Interviewer: A phenylalanine stands out on our target, a macro domain-containing protein from Clupeocephala. The binder is a nanobody, numbered sequentially.

Target: MGEVGEEERSRLRDCYHHSLQKATDTKLRTVAFPCISTGIYGYPPEQAVHVALETVRKYLDEHHEKLDRVIFCVFLPTDKELYLKNLPLYFPSGESTHTHLNSSCFLVGE

Starting nanobody: QVQLQESGGGLVQAGGSLRLSCAASGTIDIILVSGWYRQAPGKEREFVATIALGDITFYADSVKGRFTISRDNAKNTVYLQMNSLKPEDTAVYYCAVAALVGDITEYWGQGTQVTVSS

Modelled complex:
Amino acid sequence: MGEVGEEERSRLRDCYHHSLQKATDTKLRTVAFPCISTGIYGYPPEQAVHVALETVRKYLDEHHEKLDRVIFCVFLPTDKELYLKNLPLYFPSGESTHTHLNSSCFLVGE
Amino acid sequence: QVQLQESGGGLVQAGGSLRLSCAASGTIDIILVSGWYRQAPGKEREFVATIALGDITFYADSVKGRFTISRDNAKNTVYLQMNSLKPEDTAVYYCAVAALVGDITEYWGQGTQVTVSS
Repeated sequence: MGEVGEEERSRLRDCYHHSLQKATDTKLRTVAFPCISTGIYGYPPEQAVHVALETVRKYLDEHHEKLDRVIFCVFLPTDKELYLKNLPLYFPSGESTHTHLNSSCFLVGE
Repeated sequence: QVQLQESGGGLVQAGGSLRLSCAASGTIDIILVSGWYRQAPGKEREFVATIALGDITFYADSVKGRFTISRDNAKNTVYLQMNSLKPEDTAVYYCAVAALVGDITEYWGQGTQVTVSS
């Protein structure tokens, strides 16, 4: 049985990482992401949110001097619920952490 | 207040092309993400394409290679070029924008019908 889940997970991770790298290579201090979990067939939405948040967290941990903030602009209600639920797992309050701007947009970083 | 004006929808034969436009009017500091979502009858609204700061683009797998999102910053307008249209692309297409207007706020258009006939 193939690693369909791991191949799809890696593709999604690369999508976020490549976008972050492109932004910092072009000197952007702010990166905005939609929820792109629905762009990968068969990938469960909540797992996609974990990939997005984990990838951004790791990038910020490694490259915090290159970015001021990452904003998740999430338009679909079910995706908003998943981001609200899972954001604190990766960006706990009390540090350079997430800011809940409104029900649709979540800012992380400093 | 920001208002979104969609245009370019209509009826087209399979294999044909359409170009959707979404013009944002009002006082906008910065557009963070612009995109297109679609909803077919009896289905939930789904992601089609977005363009973010630095012209970073994202596409649903079902449209990748056929649809191209772009924008004209001088006109605050986002476009969706839809080529090689298929009957399954039939839906109401909605423009969505997350913009900084004091606060970061989400805006939606009223939707435009795209119908692809066999």

What surrounds that phenylalanine?

Designer: The target's Phe75 is ringed by the binder's Val33, Tyr37, Ala96, Ala98, Glu106 and Trp108. All structures and binding outcomes here are computed, not measured.

Interviewer: If the starting binder, our first reference, acquires alanine 98 to leucine, which way does binding move?

Designer: Downward, the prediction says. In CDR3, alanine lies against the target's Cys73 and Phe75. Leucine keeps only Cys73, and the binder's Val33 also loses Phe75, so the branched side chain may fit poorly.

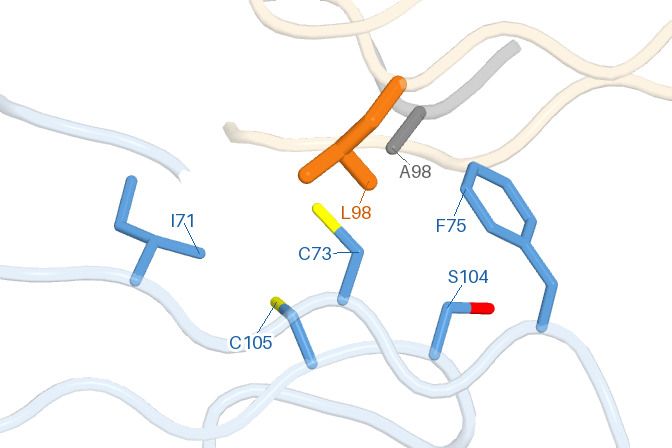
Alanine 98 to leucine near the target's Cys73 and Phe75, with the old side chain gray, the new orange and the target blue. Throughout, dashed lines are the polar contacts of just the one model drawn; the text follows the consensus of the predictions, so the two can differ.

Interviewer: Where does the threonine 105 to alanine mutant stand?

Designer: Level with the reference in predicted binding. Either CDR3 side chain only grazes the target's Asn102, so little is at stake.

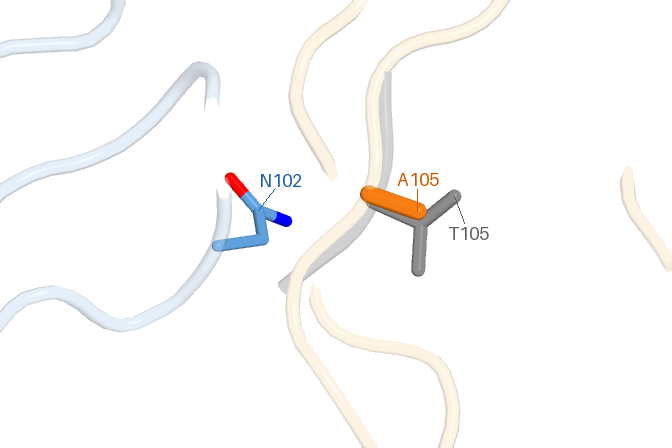
Threonine 105 to alanine beside the target's Asn102.

Interviewer: After alanine 98 to leucine and threonine 105 to alanine together, does it bind more or less avidly?

Designer: Far less avidly, by prediction. No reliable bound arrangement emerges, so contacts cannot explain why the pair fares worse than leucine alone.

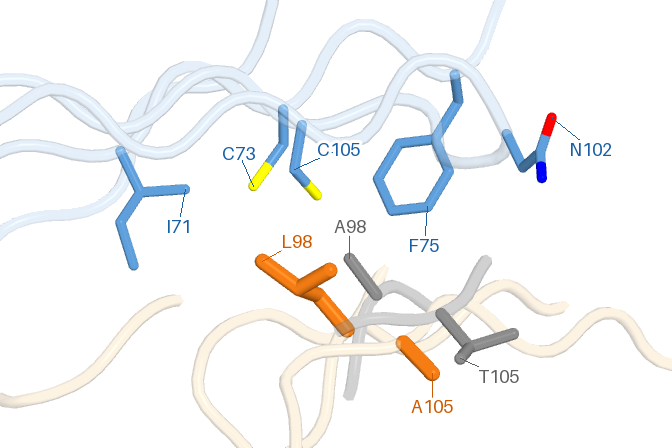
Alanine 98 to leucine and threonine 105 to alanine, with the target's Cys73, Phe75 and Asn102.

Interviewer: Suppose isoleucine 30 to glutamate is present. Is this a poorer binder?

Designer: No, a better one is predicted, and it becomes the reference. Neither CDR1 residue keeps steady contact with the target, so the interface offers no explanation. Glutamate may simply suit an exposed position.

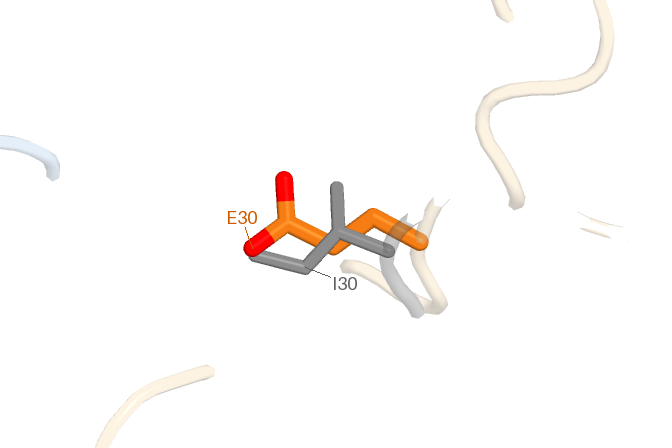
Isoleucine 30 to glutamate, with no target residue close enough to draw.

Interviewer: Are valine 33 to phenylalanine and aspartate 55 to tyrosine together likely to hurt?

Designer: Yes, they are expected to. In CDR1, the new ring trades the target's Ala32 for Phe33 and Pro34, keeping Cys73 and Phe75. In CDR2, tyrosine loses aspartate's faint contact with the target's Lys22. The binder's Glu106 also loses its salt bridge to the target's Lys80. Neither mutation can be blamed alone.

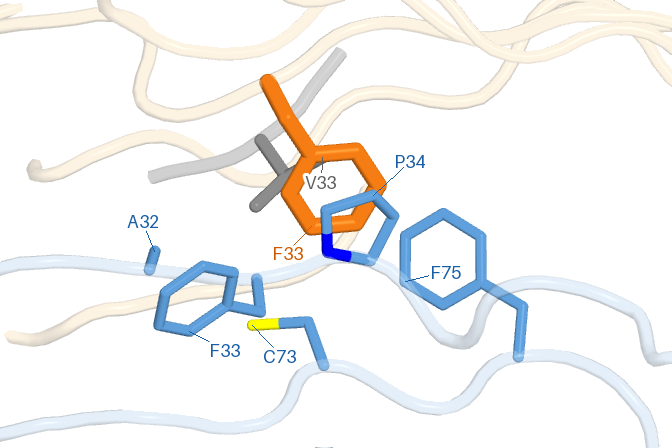
Valine 33 to phenylalanine among the target's Ala32, Phe33, Pro34, Cys73 and Phe75.

Interviewer: With threonine 105 to valine, which way does binding move?

Designer: Probably nowhere; the prediction stays flat. The light contact with the target's Asn102 fades, and threonine's hydroxyl seems dispensable.

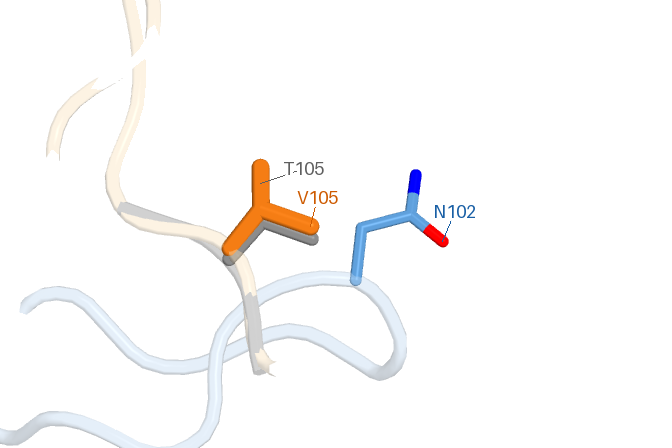
Threonine 105 to valine near the target's Asn102.

Interviewer: Where does leucine 32 to methionine stand?

Designer: Level with the reference, as modelled. In CDR1, leucine rests against the target's Cys73, while flexible methionine brushes Thr30, Ala32, Ile71 and Cys73. Diffuse contact apparently serves as well.

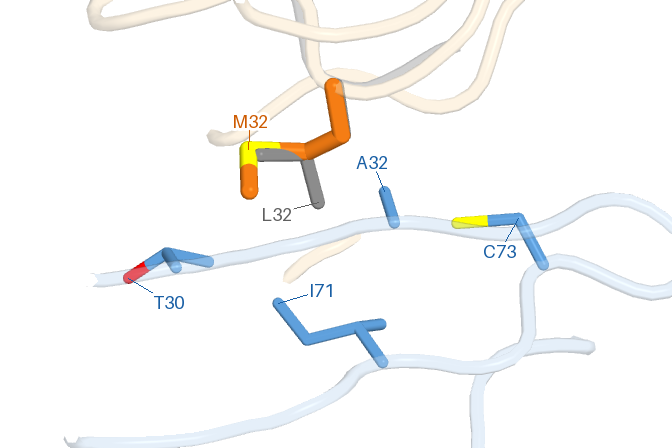
Leucine 32 to methionine by the target's Thr30, Ala32, Ile71 and Cys73.

Interviewer: After alanine 98 to methionine, is binding more or less avid?

Designer: More avid, the prediction suggests, making this the reference. Methionine keeps the target's Cys73 and Phe75 and reaches Ser104 and Cys105. Its unbranched chain can plausibly thread into space that leucine cannot use.

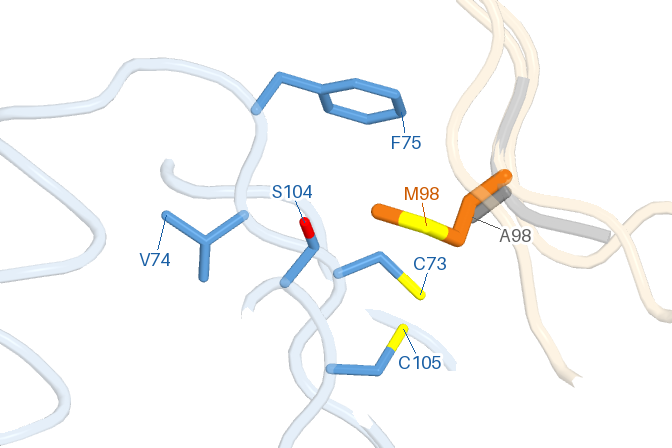
Alanine 98 to methionine among the target's Cys73, Phe75, Ser104 and Cys105.

Interviewer: Would valine 97 to leucine make a poorer binder?

Designer: No, it is predicted to be about as good. Both CDR3 residues merely skim the target's Phe75, so the extra carbon adds no evident grip.

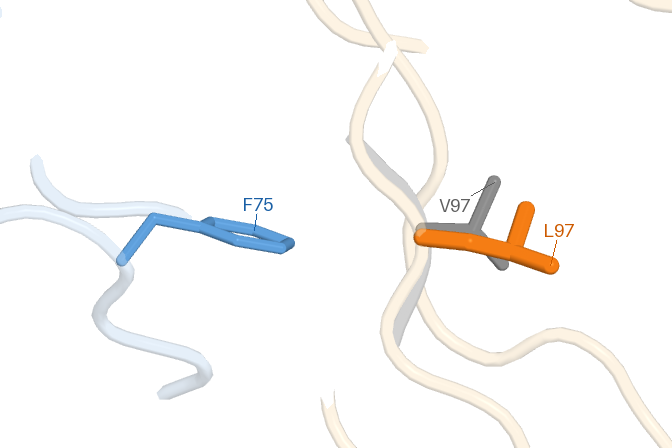
Valine 97 to leucine near the target's Phe75.

Interviewer: Is phenylalanine 58 to glutamine likely to hurt?

Designer: Yes, predicted binding weakens. This CDR2 ring nestles among the target's Cys15, Ser19, Phe33, Pro34 and Ile36. Glutamine hydrogen-bonds to Ser19 but loses Cys15 and Phe33, probably a poor trade in a largely nonpolar pocket.

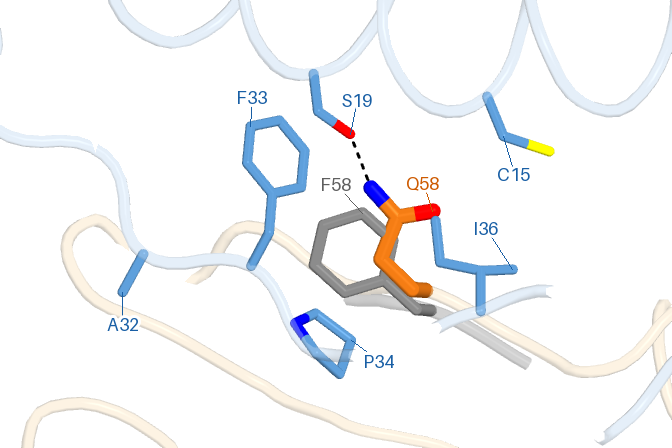
Phenylalanine 58 to glutamine among the target's Cys15, Ser19, Phe33, Pro34 and Ile36.

Interviewer: With leucine 32 to phenylalanine plus alanine 96 to glycine, which way does binding move?

Designer: Downward, according to the prediction. The ring meets the target's Ile71 instead of Cys73, while glycine, lacking alanine's methyl, nearly lets go of Phe75 from CDR3. Either mutation could be responsible.

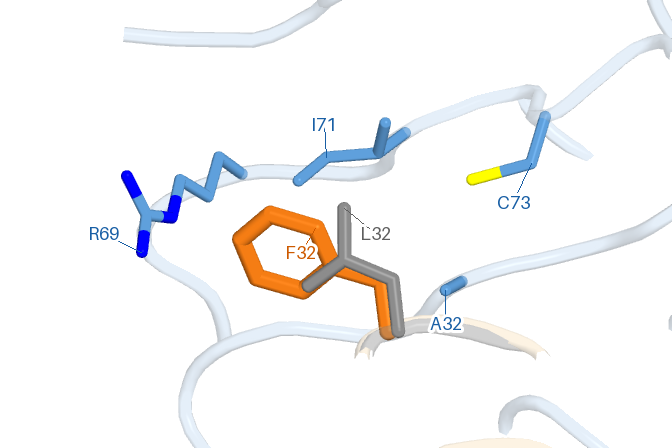
Leucine 32 to phenylalanine near the target's Ile71 and Cys73.

Interviewer: Where does the mutant combining valine 33 to leucine and leucine 53 to isoleucine stand?

Designer: Ahead in predicted binding, so it becomes the reference. Leucine keeps the target's Ala32, Cys73 and Phe75 and adds Phe33 and Pro34. In CDR2, isoleucine firms up loose contacts with the target's Leu28 and Thr30. Snugger hydrophobic packing is a plausible reason, though the credit cannot be divided.

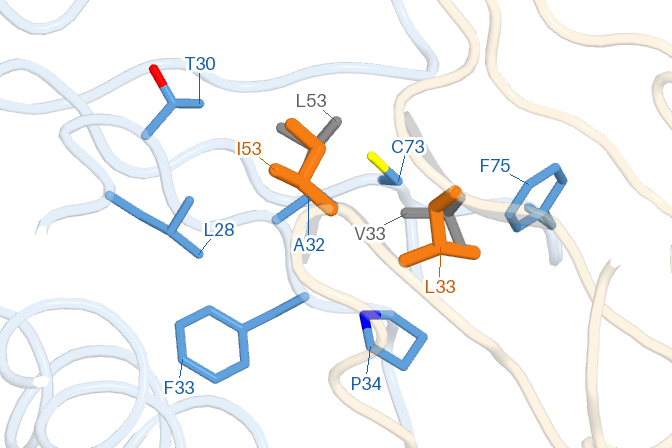
Valine 33 to leucine and leucine 53 to isoleucine, with the target's Leu28, Thr30, Phe33, Pro34 and Phe75.

Interviewer: After isoleucine 104 to leucine, is binding more or less avid?

Designer: Apparently neither; computed binding looks unchanged. This CDR3 position keeps the target's Cys105 and its backbone hydrogen bond to Asn102, and gains Leu101. Losses elsewhere, including the binder's Leu33 against the target's Phe75, may offset that.

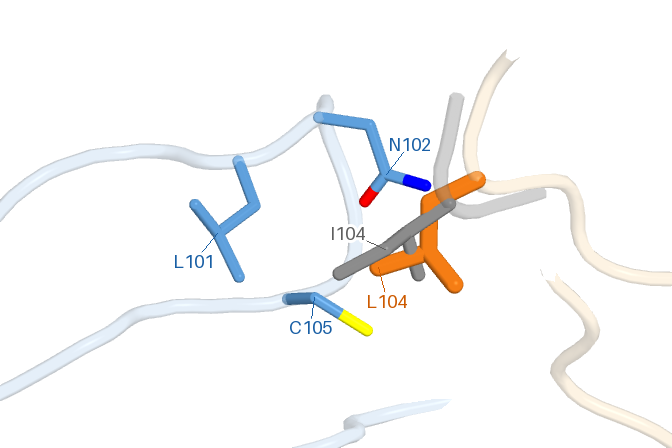
Isoleucine 104 to leucine by the target's Leu101, Asn102 and Cys105.

Interviewer: Suppose valine 101 to serine and threonine 105 to alanine are present. Is the binder poorer?

Designer: No, it is modelled as about equally good. The binder's position 101, in CDR3, has no lasting target contact either way, and alanine only brushes the target's Asn102.

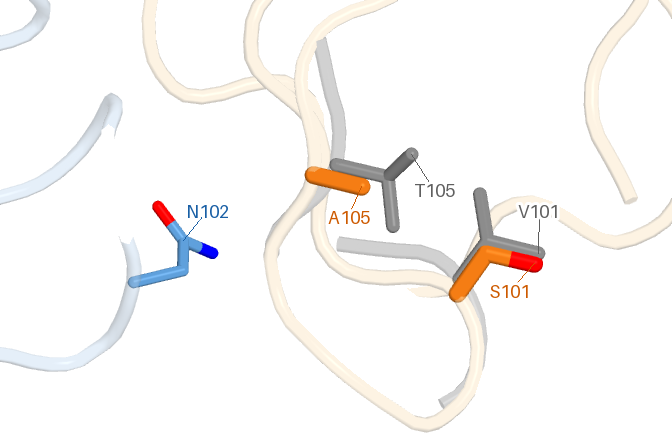
Valine 101 to serine and threonine 105 to alanine, with the target's Asn102.

Interviewer: Is threonine 105 to alanine alone likely to hurt this reference?

Designer: No, the predicted interaction stays the same. Threonine has no steady contact here, and alanine's glancing approach to the target's Asn102 seems immaterial.

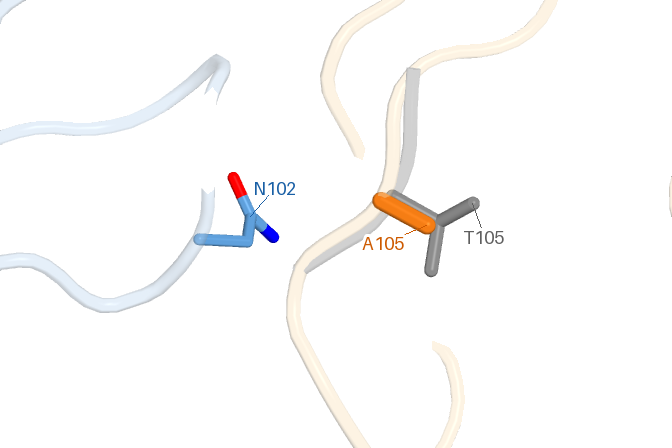
Threonine 105 to alanine next to the target's Asn102.

Interviewer: With leucine 32 to alanine, which way does binding move?

Designer: It is expected to stay flat. Leucine leans on the target's Ile71 in this reference, whereas alanine just grazes Ala32, Ile71 and Cys73. Bulk here appears unnecessary.

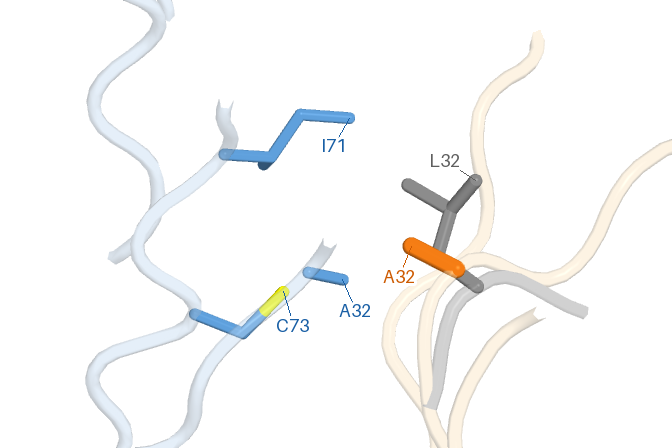
Leucine 32 to alanine by the target's Ala32, Ile71 and Cys73.

Interviewer: Where does leucine 33 to tryptophan stand?

Designer: Far behind the reference in predicted binding. Leucine fits among the target's Ala32, Phe33, Pro34, Cys73 and Phe75, but tryptophan yields no trustworthy complex. Its double ring is probably too large.

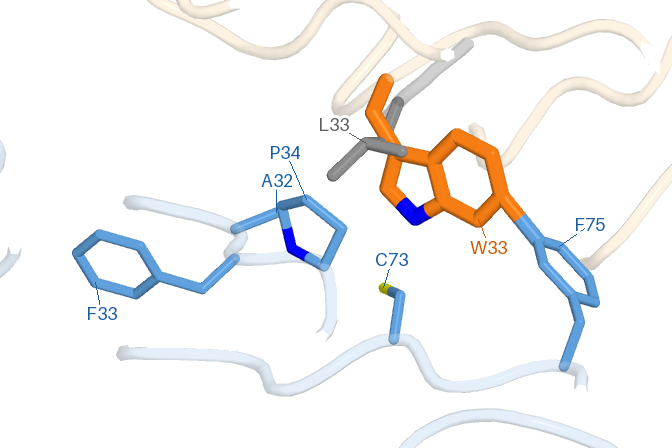
Leucine 33 to tryptophan among the target's Ala32, Phe33, Pro34, Cys73 and Phe75.

Interviewer: Which design comes out best overall?

Designer: The one carrying isoleucine 30 to glutamate, valine 33 to leucine, leucine 53 to isoleucine and alanine 98 to methionine. It is predicted to bind far better than the start, with a confidently modelled interface.

Final nanobody: QVQLQESGGGLVQAGGSLRLSCAASGTIDEILLSGWYRQAPGKEREFVATIAIGDITFYADSVKGRFTISRDNAKNTVYLQMNSLKPEDTAVYYCAVMALVGDITEYWGQGTQVTVSS

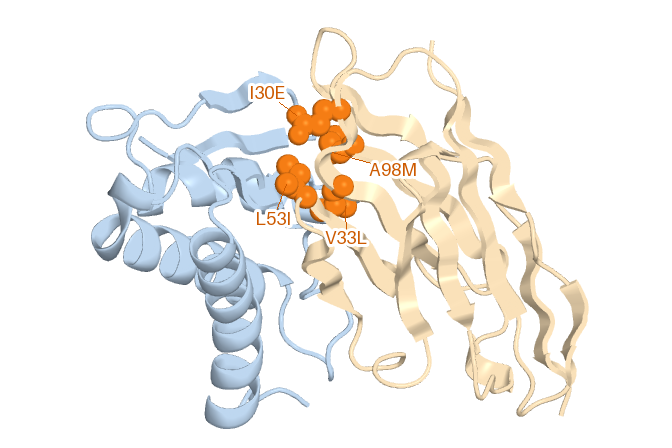
The final complex, target pale blue and binder pale orange, with side chains that differ from the start as orange spheres.

Interviewer: So what does this target want from a binder?

Designer: The predictions favor closely fitted nonpolar side chains. Around the target's Cys73 and Phe75, that means flexible methionine at binder position 98 and medium-sized leucine at 33, the latter paired with isoleucine at 53 against the target's Leu28 and Thr30. Phenylalanine at 58 suits the pocket by the target's Phe33 and Pro34.

The binder's Tyr37, Ala96 and Trp108 help enclose the target's Phe75, while its Asp61 and Glu106 form salt bridges to the target's Arg11 and Lys80, though none of these is varied alone. Glutamate is favored at binder position 30, for reasons the contacts leave open. Positions 32, 97, 101, 104 and 105 tolerate some substitution.

The predictions argue against leucine at 98, especially with alanine at 105, glutamine at 58, and tryptophan at 33. Phenylalanine at 32 or 33 and glycine at 96 remain suspect, since each appears only in a double mutant predicted to bind more weakly.